Designing an antibody against an Lrp/AsnC family transcriptional regulator

The target is an Lrp/AsnC family transcriptional regulator from the TACK group, possibly a single domain of it: MYALTVKAYVLIQVTPGKTDEILEQLVKIQGVKQASPVTGRYDIIAYVEAESIADLGRIVTRSIRAISGVLSTETAVVISS

The starting antibody Fv has a heavy chain (HC) and a light chain (LC), each numbered sequentially: VH: EVQLEQSGAELMKPGASVKISCKATGYAVTEFNMEWIKQRPGHSLEWIGEIDPGIGYTYYNEKVKGKVTFTADASSNTAYMQLSSLTSEDSAVYYCARGGLNYKYWGQGTTLTVSS VL: DIELTQSPATLSVTPGDSVSLSCRASQSVSLELHWYQQKSHESPRLLIKYASELVSGIPSRFSGSGSGTDFTLSINSVETEDFGVYFCQQGKYRPATFGGGTKLDIK

Predicted starting complex, target first:
Amino acid sequence: MYALTVKAYVLIQVTPGKTDEILEQLVKIQGVKQASPVTGRYDIIAYVEAESIADLGRIVTRSIRAISGVLSTETAVVISS
Amino acid sequence: EVQLEQSGAELMKPGASVKISCKATGYAVTEFNMEWIKQRPGHSLEWIGEIDPGIGYTYYNEKVKGKVTFTADASSNTAYMQLSSLTSEDSAVYYCARGGLNYKYWGQGTTLTVSS
Amino acid sequence: DIELTQSPATLSVTPGDSVSLSCRASQSVSLELHWYQQKSHESPRLLIKYASELVSGIPSRFSGSGSGTDFTLSINSVETEDFGVYFCQQGKYRPATFGGGTKLDIK
């Protein structure tokens, strides 16, 4: 048996004008591998890897959501390959 | 079971380069970060940086930018750390560890001695 | 970078004593603080993760507490195999950082 990392995209809405500032903070968070500004109803998509669902929850709630100017997050866990 | 096996001790002269390997067994090296940690004698542990071989991601501690390069080879299931322009301050034990928010799986360490 | 300050630097005890080791962070790391034991010529061994979660296989005499900036590792009834150096580590922000260590000496 070989457990694999939990992989997720975290879809982030931010305070207008704060996108670059928040991107710089996101890439310093352990577990955040990429963060890209995007168009549409979200402002940033972050790619996050964690060793478990619990660790993913810790990254999102304790680190990502704690950034000043993050208005909302939605987490999409990768379900396969 | 997860194991990380590092290459053997190195004795090097100032100005040379060295490449330390870390072979993973029990999982595919592309599925987790490999992180590298330095410990000089009598000092605490110092995080050097990380590589995610699956997506080609690296992140280096600002203190070591320009000195260190991480690579990995999926076919041999091995991660590498190259140190360049060696000085006596590079003398230390270097560990690889499987990444995360904390470090459960560590290599046995590779001792690097830099002396003239 | 987040600085972790451990105290005391050295602690000498008799087997059976109970001890507490301190780790203080220069800024809040919430619960993202982990504890390791390192014996001579060995790699570190994870004892406690996320401030208070005992790692599988670690004796229950080890426990952790704290949040934010102030954290404690406790060993209830120290045994002779417990001597070594103990490090705290924060895993919230890059770079990951470690405390300077507390050396536990057995009298």

All the complexes described here are computer models, and the binding outcomes drawn from them are predictions rather than measurements.

What happens if the starting design takes Y to R at LC position 50?

Result: The variant is expected to be a much weaker binder. LC Y50, in CDR-L2, hydrogen bonds to target D55 and rests against target R58. With arginine, no reliable binding arrangement emerges, perhaps because a positive charge sits badly beside R58. The starting design remains the working design, the best so far and the basis for the next variant.

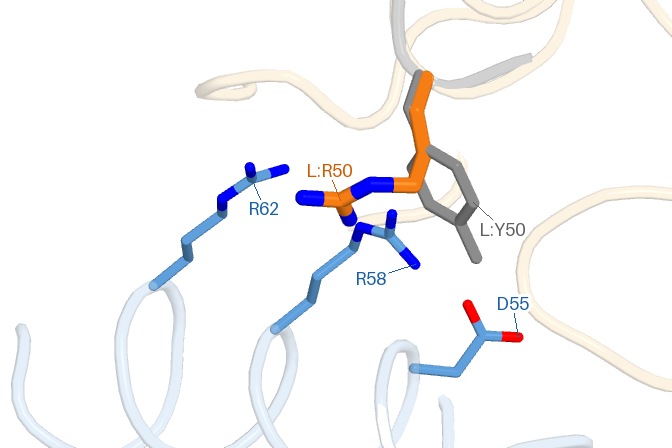
Y to R at LC position 50, overlaid on the earlier design's pose near target D55, R58 and R62, with the old side chain gray, the new one orange and target residues blue. Dashes in these pictures mark polar contacts in a single prediction; the text follows the consensus of the predictions, so the two can differ.

How does Y to N at LC position 93, in CDR-L3, affect binding?

Result: A much weaker binder is expected. The tyrosine lies against target I29, whereas the asparagine variant cannot be placed with confidence. A small polar amide is probably a poor substitute beside that hydrophobic side chain, and Y93 stays.

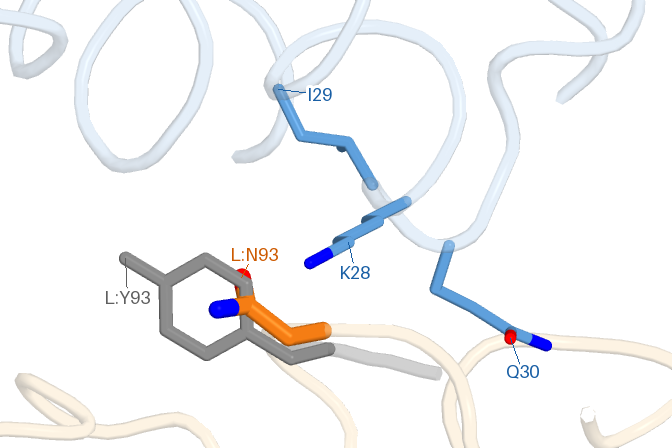
Y to N at LC position 93, with target K28, I29 and Q30.

What comes of combining I to A at HC position 55, L to F at HC position 101 and R to H at LC position 94?

Result: This variant is expected to bind much more weakly and is set aside. Originally, HC I55 touches target K33 and Y47, HC L101 fits against target Q30, D55 and I59, and LC R94 hydrogen bonds to the backbone of the target's V27 to V32 stretch. The new complex is too uncertain to interpret, and no single substitution can be blamed.

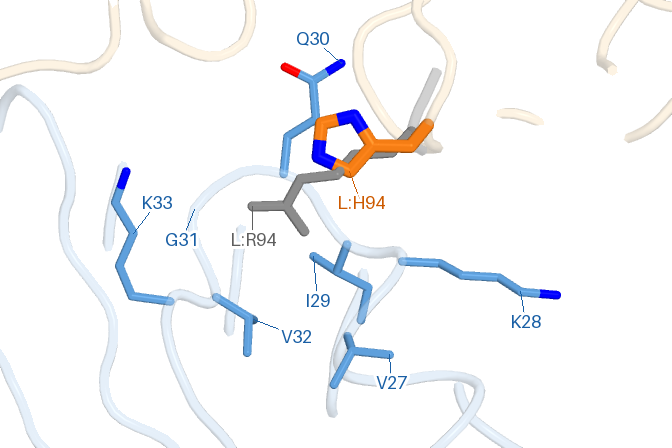
R to H at LC position 94, with target residues V27 through K33.

What is the effect of E to D at LC position 32, in CDR-L1?

Result: The variant is expected to be a much stronger binder, and it becomes the working design. Both acids form a salt bridge with target R62, so the contacts alone do not explain the gain. Aspartate is one carbon shorter and may hold the charge in place with less flexibility to lose.

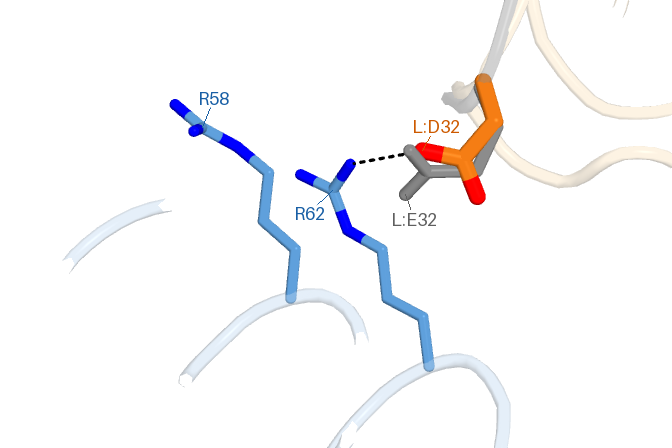
E to D at LC position 32, with target R58 and R62.

With LC D32 in place, what does K to M at LC position 92 do?

Result: Binding is expected to stay about the same. Methionine keeps the backbone hydrogen bond with target Q30 and the contact with target S63, but lacks the lysine's hydrogen bond to the backbone of target R62. That bond, and the positive charge, appear dispensable. The working design keeps K92.

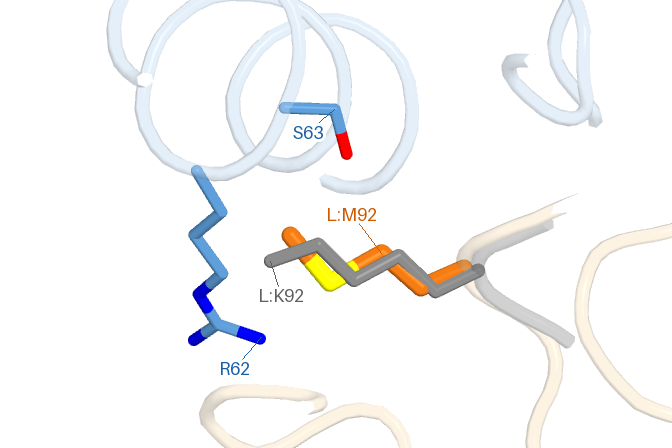
K to M at LC position 92, with target R62 and S63.

How does the design respond to I to D at HC position 55, in CDR-H2?

Result: It is expected to become a weaker binder, so isoleucine stays. The aspartate replaces nonpolar contact with target K33 by a salt bridge, but it also comes close to the negatively charged target E49, and HC N33 loses its hydrogen bond to K33. These costs seem to outweigh the new charge pair.

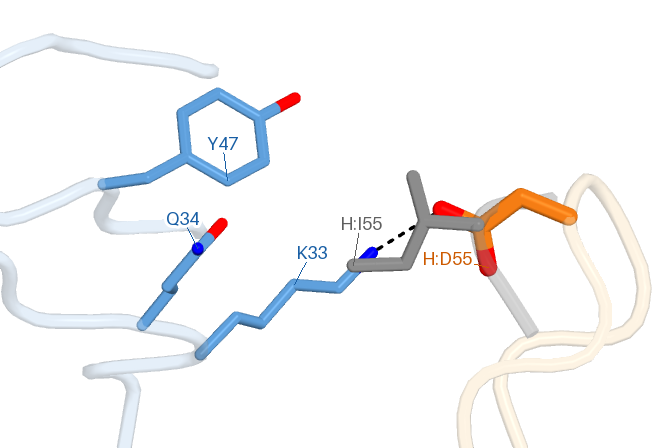
I to D at HC position 55, with target K33, Q34 and Y47.

What about G to Q at HC position 26, Y to Q at HC position 103 and Y to V at LC position 93, all together?

Result: This is expected to be a comparable binder, and the working design is unchanged. HC position 26 shifts from grazing target M1 to grazing target Y2, HC position 103 loses a faint contact with target Q30, and LC V93 leans on target K28 instead of I29. Elsewhere, HC L101 and N102 gain backbone hydrogen bonds to target E51, while HC E31 and F32 give up contact with target L4, and F32 with T5. Gains and losses may cancel. In this combination at least, LC position 93 tolerates a smaller hydrophobic residue.

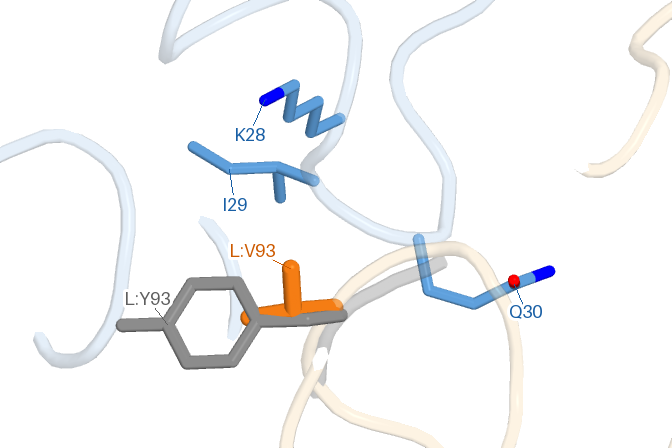
Y to V at LC position 93, with target K28, I29 and Q30.

Does S to N at LC position 30 make a difference?

Result: The variant is expected to bind about equally well. Serine only brushes target R62, and the larger asparagine makes fuller contact, but extra touching evidently adds little here. Serine is retained.

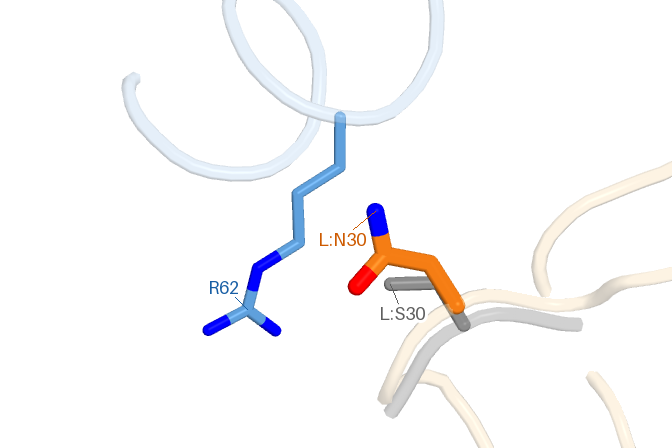
S to N at LC position 30, with target R62.

What follows from Y to F at HC position 57, in CDR-H2?

Result: A stronger binder is expected, and F57 joins the working design. Either ring lies against target K33, so the hydroxyl seems unnecessary. A hydrogen bond also appears between HC E35 and target Q30, suggesting that the interface settles a little differently, though the cause of the gain is uncertain.

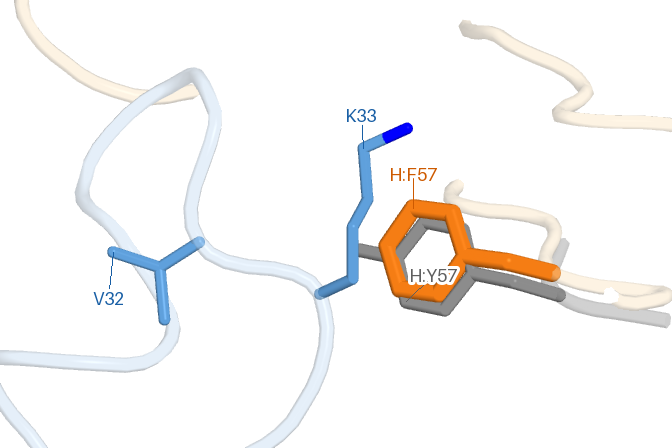
Y to F at HC position 57, with target V32 and K33.

How does the HC fare with E to N at position 31, D to N at position 52 and N to T at position 102?

Result: The combination is expected to be a much weaker binder, and it has no dependable modeled pose. Beforehand, HC E31 touches target L4 and pairs with target K7, HC D52 pairs with target K33 while lying near E49, and HC N102 grazes target E51. Removing acidic partners from both lysines may be the trouble, but the substitutions cannot be judged separately. None is kept.

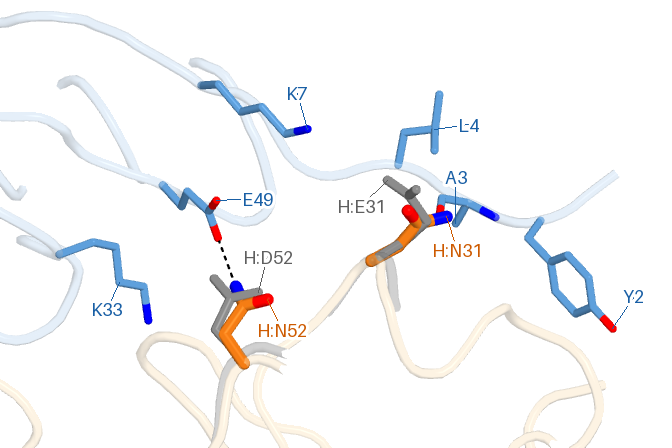
E to N at HC position 31 and D to N at HC position 52, with target residues including L4, K7, K33 and E49.

What does E to D at HC position 50 bring?

Result: The variant is expected to be a much weaker binder and is dropped. The glutamate only skims target Q30 and K33, and aspartate skims Q30 alone. Other contacts shift too: HC F57 reaches target Q34, but HC A28 leaves target Y2, HC I55 leaves target K33, and LC R94 loses its hydrogen bond to the target's I29 backbone. A residue with little direct contact may still help position its neighbors, and shortening an acid is no general recipe.

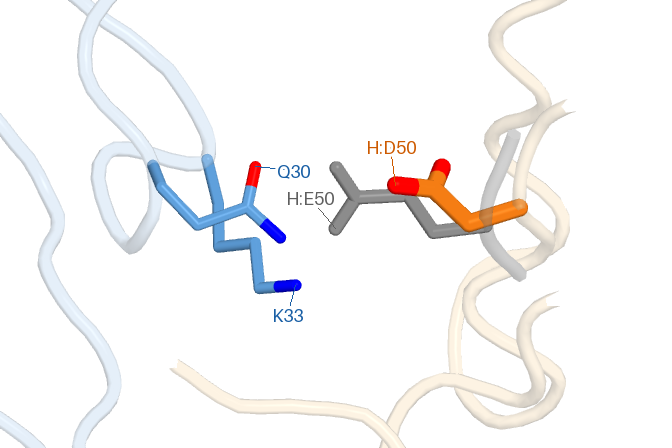
E to D at HC position 50, with target Q30 and K33.

What happens with L to N at LC position 31?

Result: Expect a weaker binder. Leucine rests against target R62, while asparagine hydrogen bonds to it, and the neighboring LC D32 loses its salt bridge with that arginine. The amide probably competes for R62 and displaces a more valuable interaction. Leucine stays.

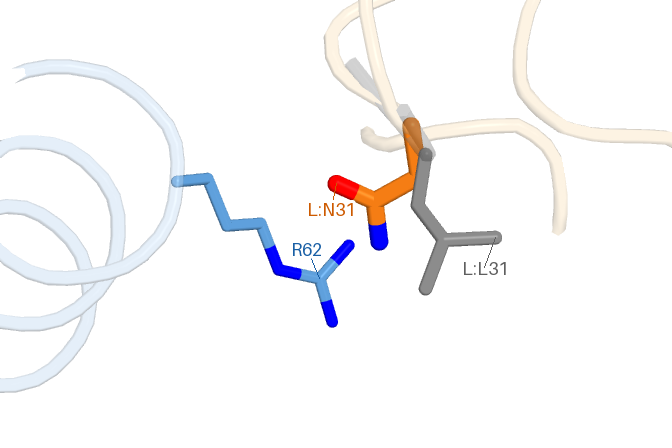
L to N at LC position 31, with target R62.

Now that the working design carries LC D32 and HC F57, how does Y to R at LC position 50 fare?

Result: Again the variant is expected to be a much weaker binder, with no trustworthy pose. The tyrosine, which stays, still bonds to target D55 and lies along target R58. Arginine could in principle pair with D55, but the nearby target R58 and R62 plausibly repel it.

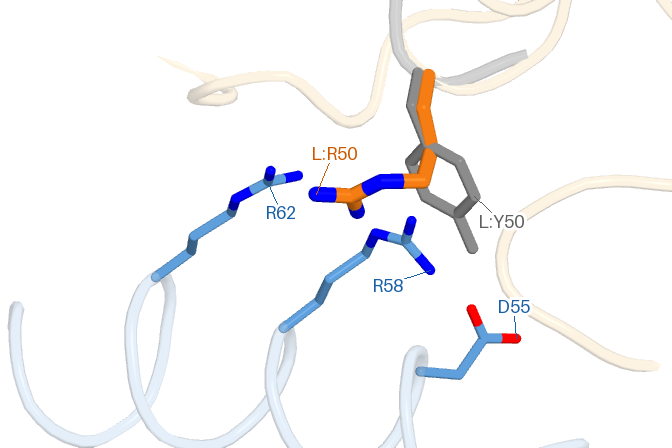
Y to R at LC position 50, overlaid on the earlier design's pose near target D55, R58 and R62.

What is the outcome of D to W at HC position 52?

Result: Much weaker binding is expected, and the substitution is not kept. The aspartate forms a salt bridge with target K33, although it sits close to target E49. Tryptophan yields no convincing complex, probably because it removes the lysine's partner and forces a bulky ring into a polar site.

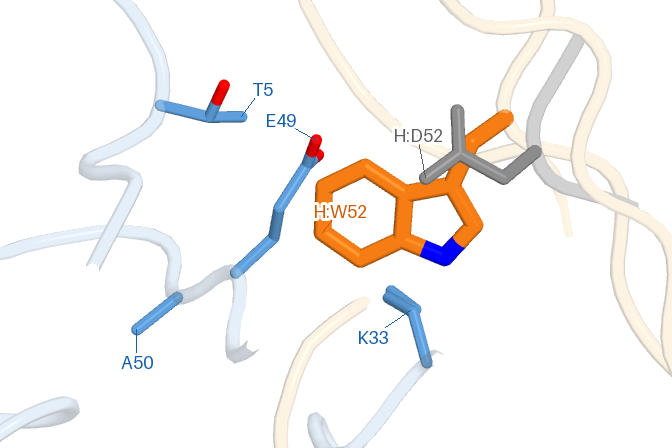
D to W at HC position 52, with target T5, K33, E49 and A50.

How much does A to S at HC position 28, in CDR-H1, matter?

Result: The variant is expected to be neither a stronger nor a weaker binder. Both small side chains touch target Y2, and the added hydroxyl finds no evident use. Alanine remains.

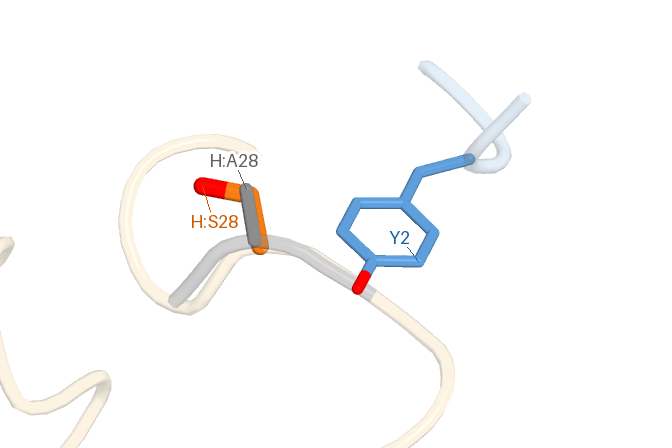
A to S at HC position 28, with target Y2.

What does K to H at LC position 92 do?

Result: The variant is expected to be a much weaker binder and is left behind. Histidine keeps the backbone bond with target Q30 and touches target R62 and S63, but lacks the hydrogen bond to the R62 backbone. Methionine lacked it too without penalty, so shape is the likelier cause. The rigid ring may disturb its surroundings: HC E35 and LC R94 lose hydrogen bonds to target Q30, and LC Y93 comes off target I29.

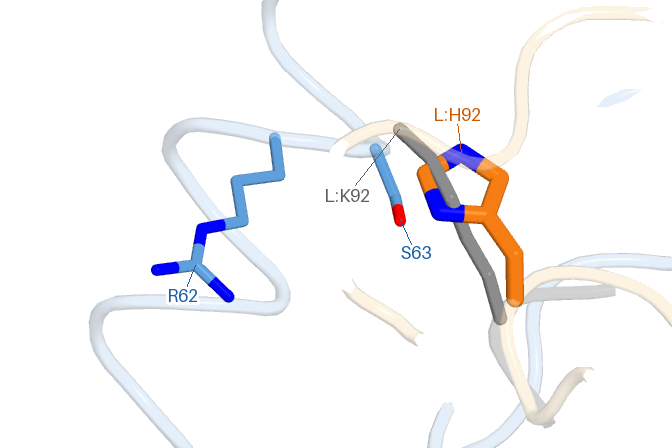
K to H at LC position 92, with target R62 and S63.

What about R to D at LC position 94?

Result: A much weaker binder is expected, with no secure placement on the target. The arginine hydrogen bonds to the backbone of target V27, I29 and V32, joins target K28 backbone to backbone, and also bonds to target Q30. Aspartate is short, and its side chain cannot donate hydrogen bonds to backbone carbonyls, which likely explains the loss. R94 stays.

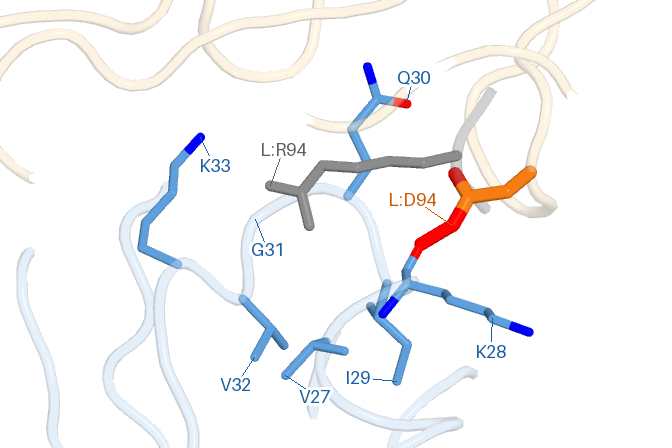
R to D at LC position 94, with target residues V27 through K33.

What results from N to D at HC position 33, D to N at HC position 52 and K to M at LC position 92 together?

Result: The variant is expected to be a stronger binder, and all three substitutions enter the working design. At HC position 33, a hydrogen bond to target K33 becomes a salt bridge, joined by a hydrogen bond to target Q30. HC N52 gives up its own salt bridge with K33 but hydrogen bonds to target E49, where aspartate faced a like charge. LC M92 loses the bond to the target's R62 backbone and nestles against target R58, I59 and S63.

Elsewhere, LC Y93 gains contact with target S63, and LC R94 approaches the like-charged target K33 and no longer lies against Q30. HC F32 leaves target L4, and HC E35 loses its bond to target Q30. In effect, the acid serving K33 moves away from E49, whereas the earlier variant containing HC N52 offered no replacement acid. This is a plausible explanation, but no single substitution can claim the gain.

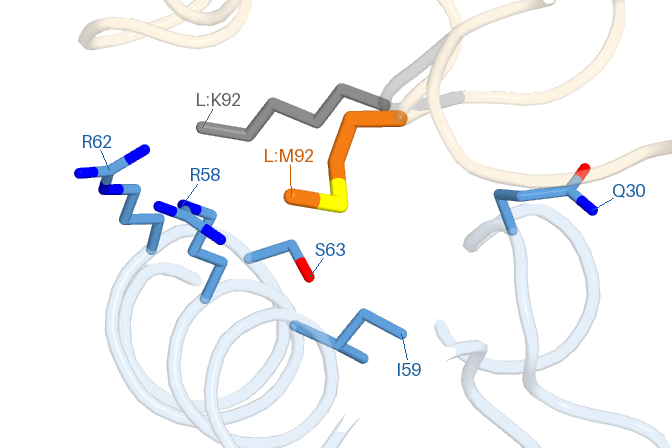
K to M at LC position 92, with target Q30, R58, I59, R62 and S63.

This working design is the best overall and is expected to be a much stronger binder than the start, with a confidently modeled interface. It carries HC D33, N52 and F57 and LC D32 and M92: VH: EVQLEQSGAELMKPGASVKISCKATGYAVTEFDMEWIKQRPGHSLEWIGEINPGIGFTYYNEKVKGKVTFTADASSNTAYMQLSSLTSEDSAVYYCARGGLNYKYWGQGTTLTVSS VL: DIELTQSPATLSVTPGDSVSLSCRASQSVSLDLHWYQQKSHESPRLLIKYASELVSGIPSRFSGSGSGTDFTLSINSVETEDFGVYFCQQGMYRPATFGGGTKLDIK

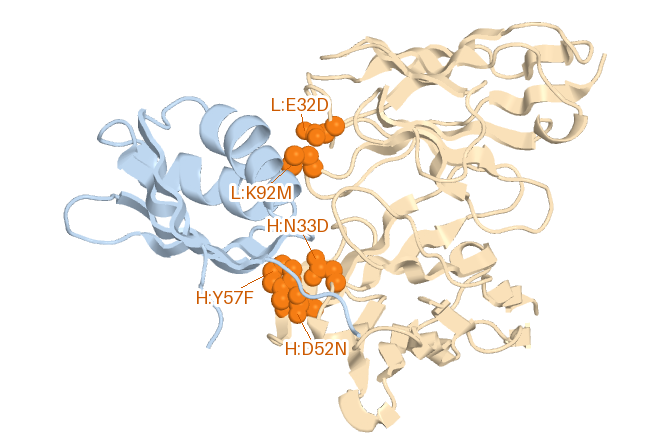
The final complex, with the target pale blue, the binder pale orange and side chains that differ from the start as orange spheres.

For the target helix bearing D55, R58 and R62, the predictions favor a short acid at LC position 32, leucine beside it at 31 and tyrosine at 50, with LC E53 and HC L101 retained throughout. For the target's V27 to V32 stretch, they favor arginine at LC position 94, a hydrophobic residue at 93 and a flexible, unbranched side chain at 92. Around target K33 and E49, they favor an acid at HC position 33 combined with a neutral amide at 52, glutamate at 50, and nonpolar residues at 55 and 57. HC E31, F32 and R98 cover the target's N-terminal residues and E51 in the final model.

The predictions argue against arginine at LC position 50, aspartate at LC position 94, histidine at LC position 92 and tryptophan at HC position 52. They also discourage adding an acid near target E49, leaving target K33 without an acidic partner, and gaining a polar contact at the expense of the salt bridge to target R62.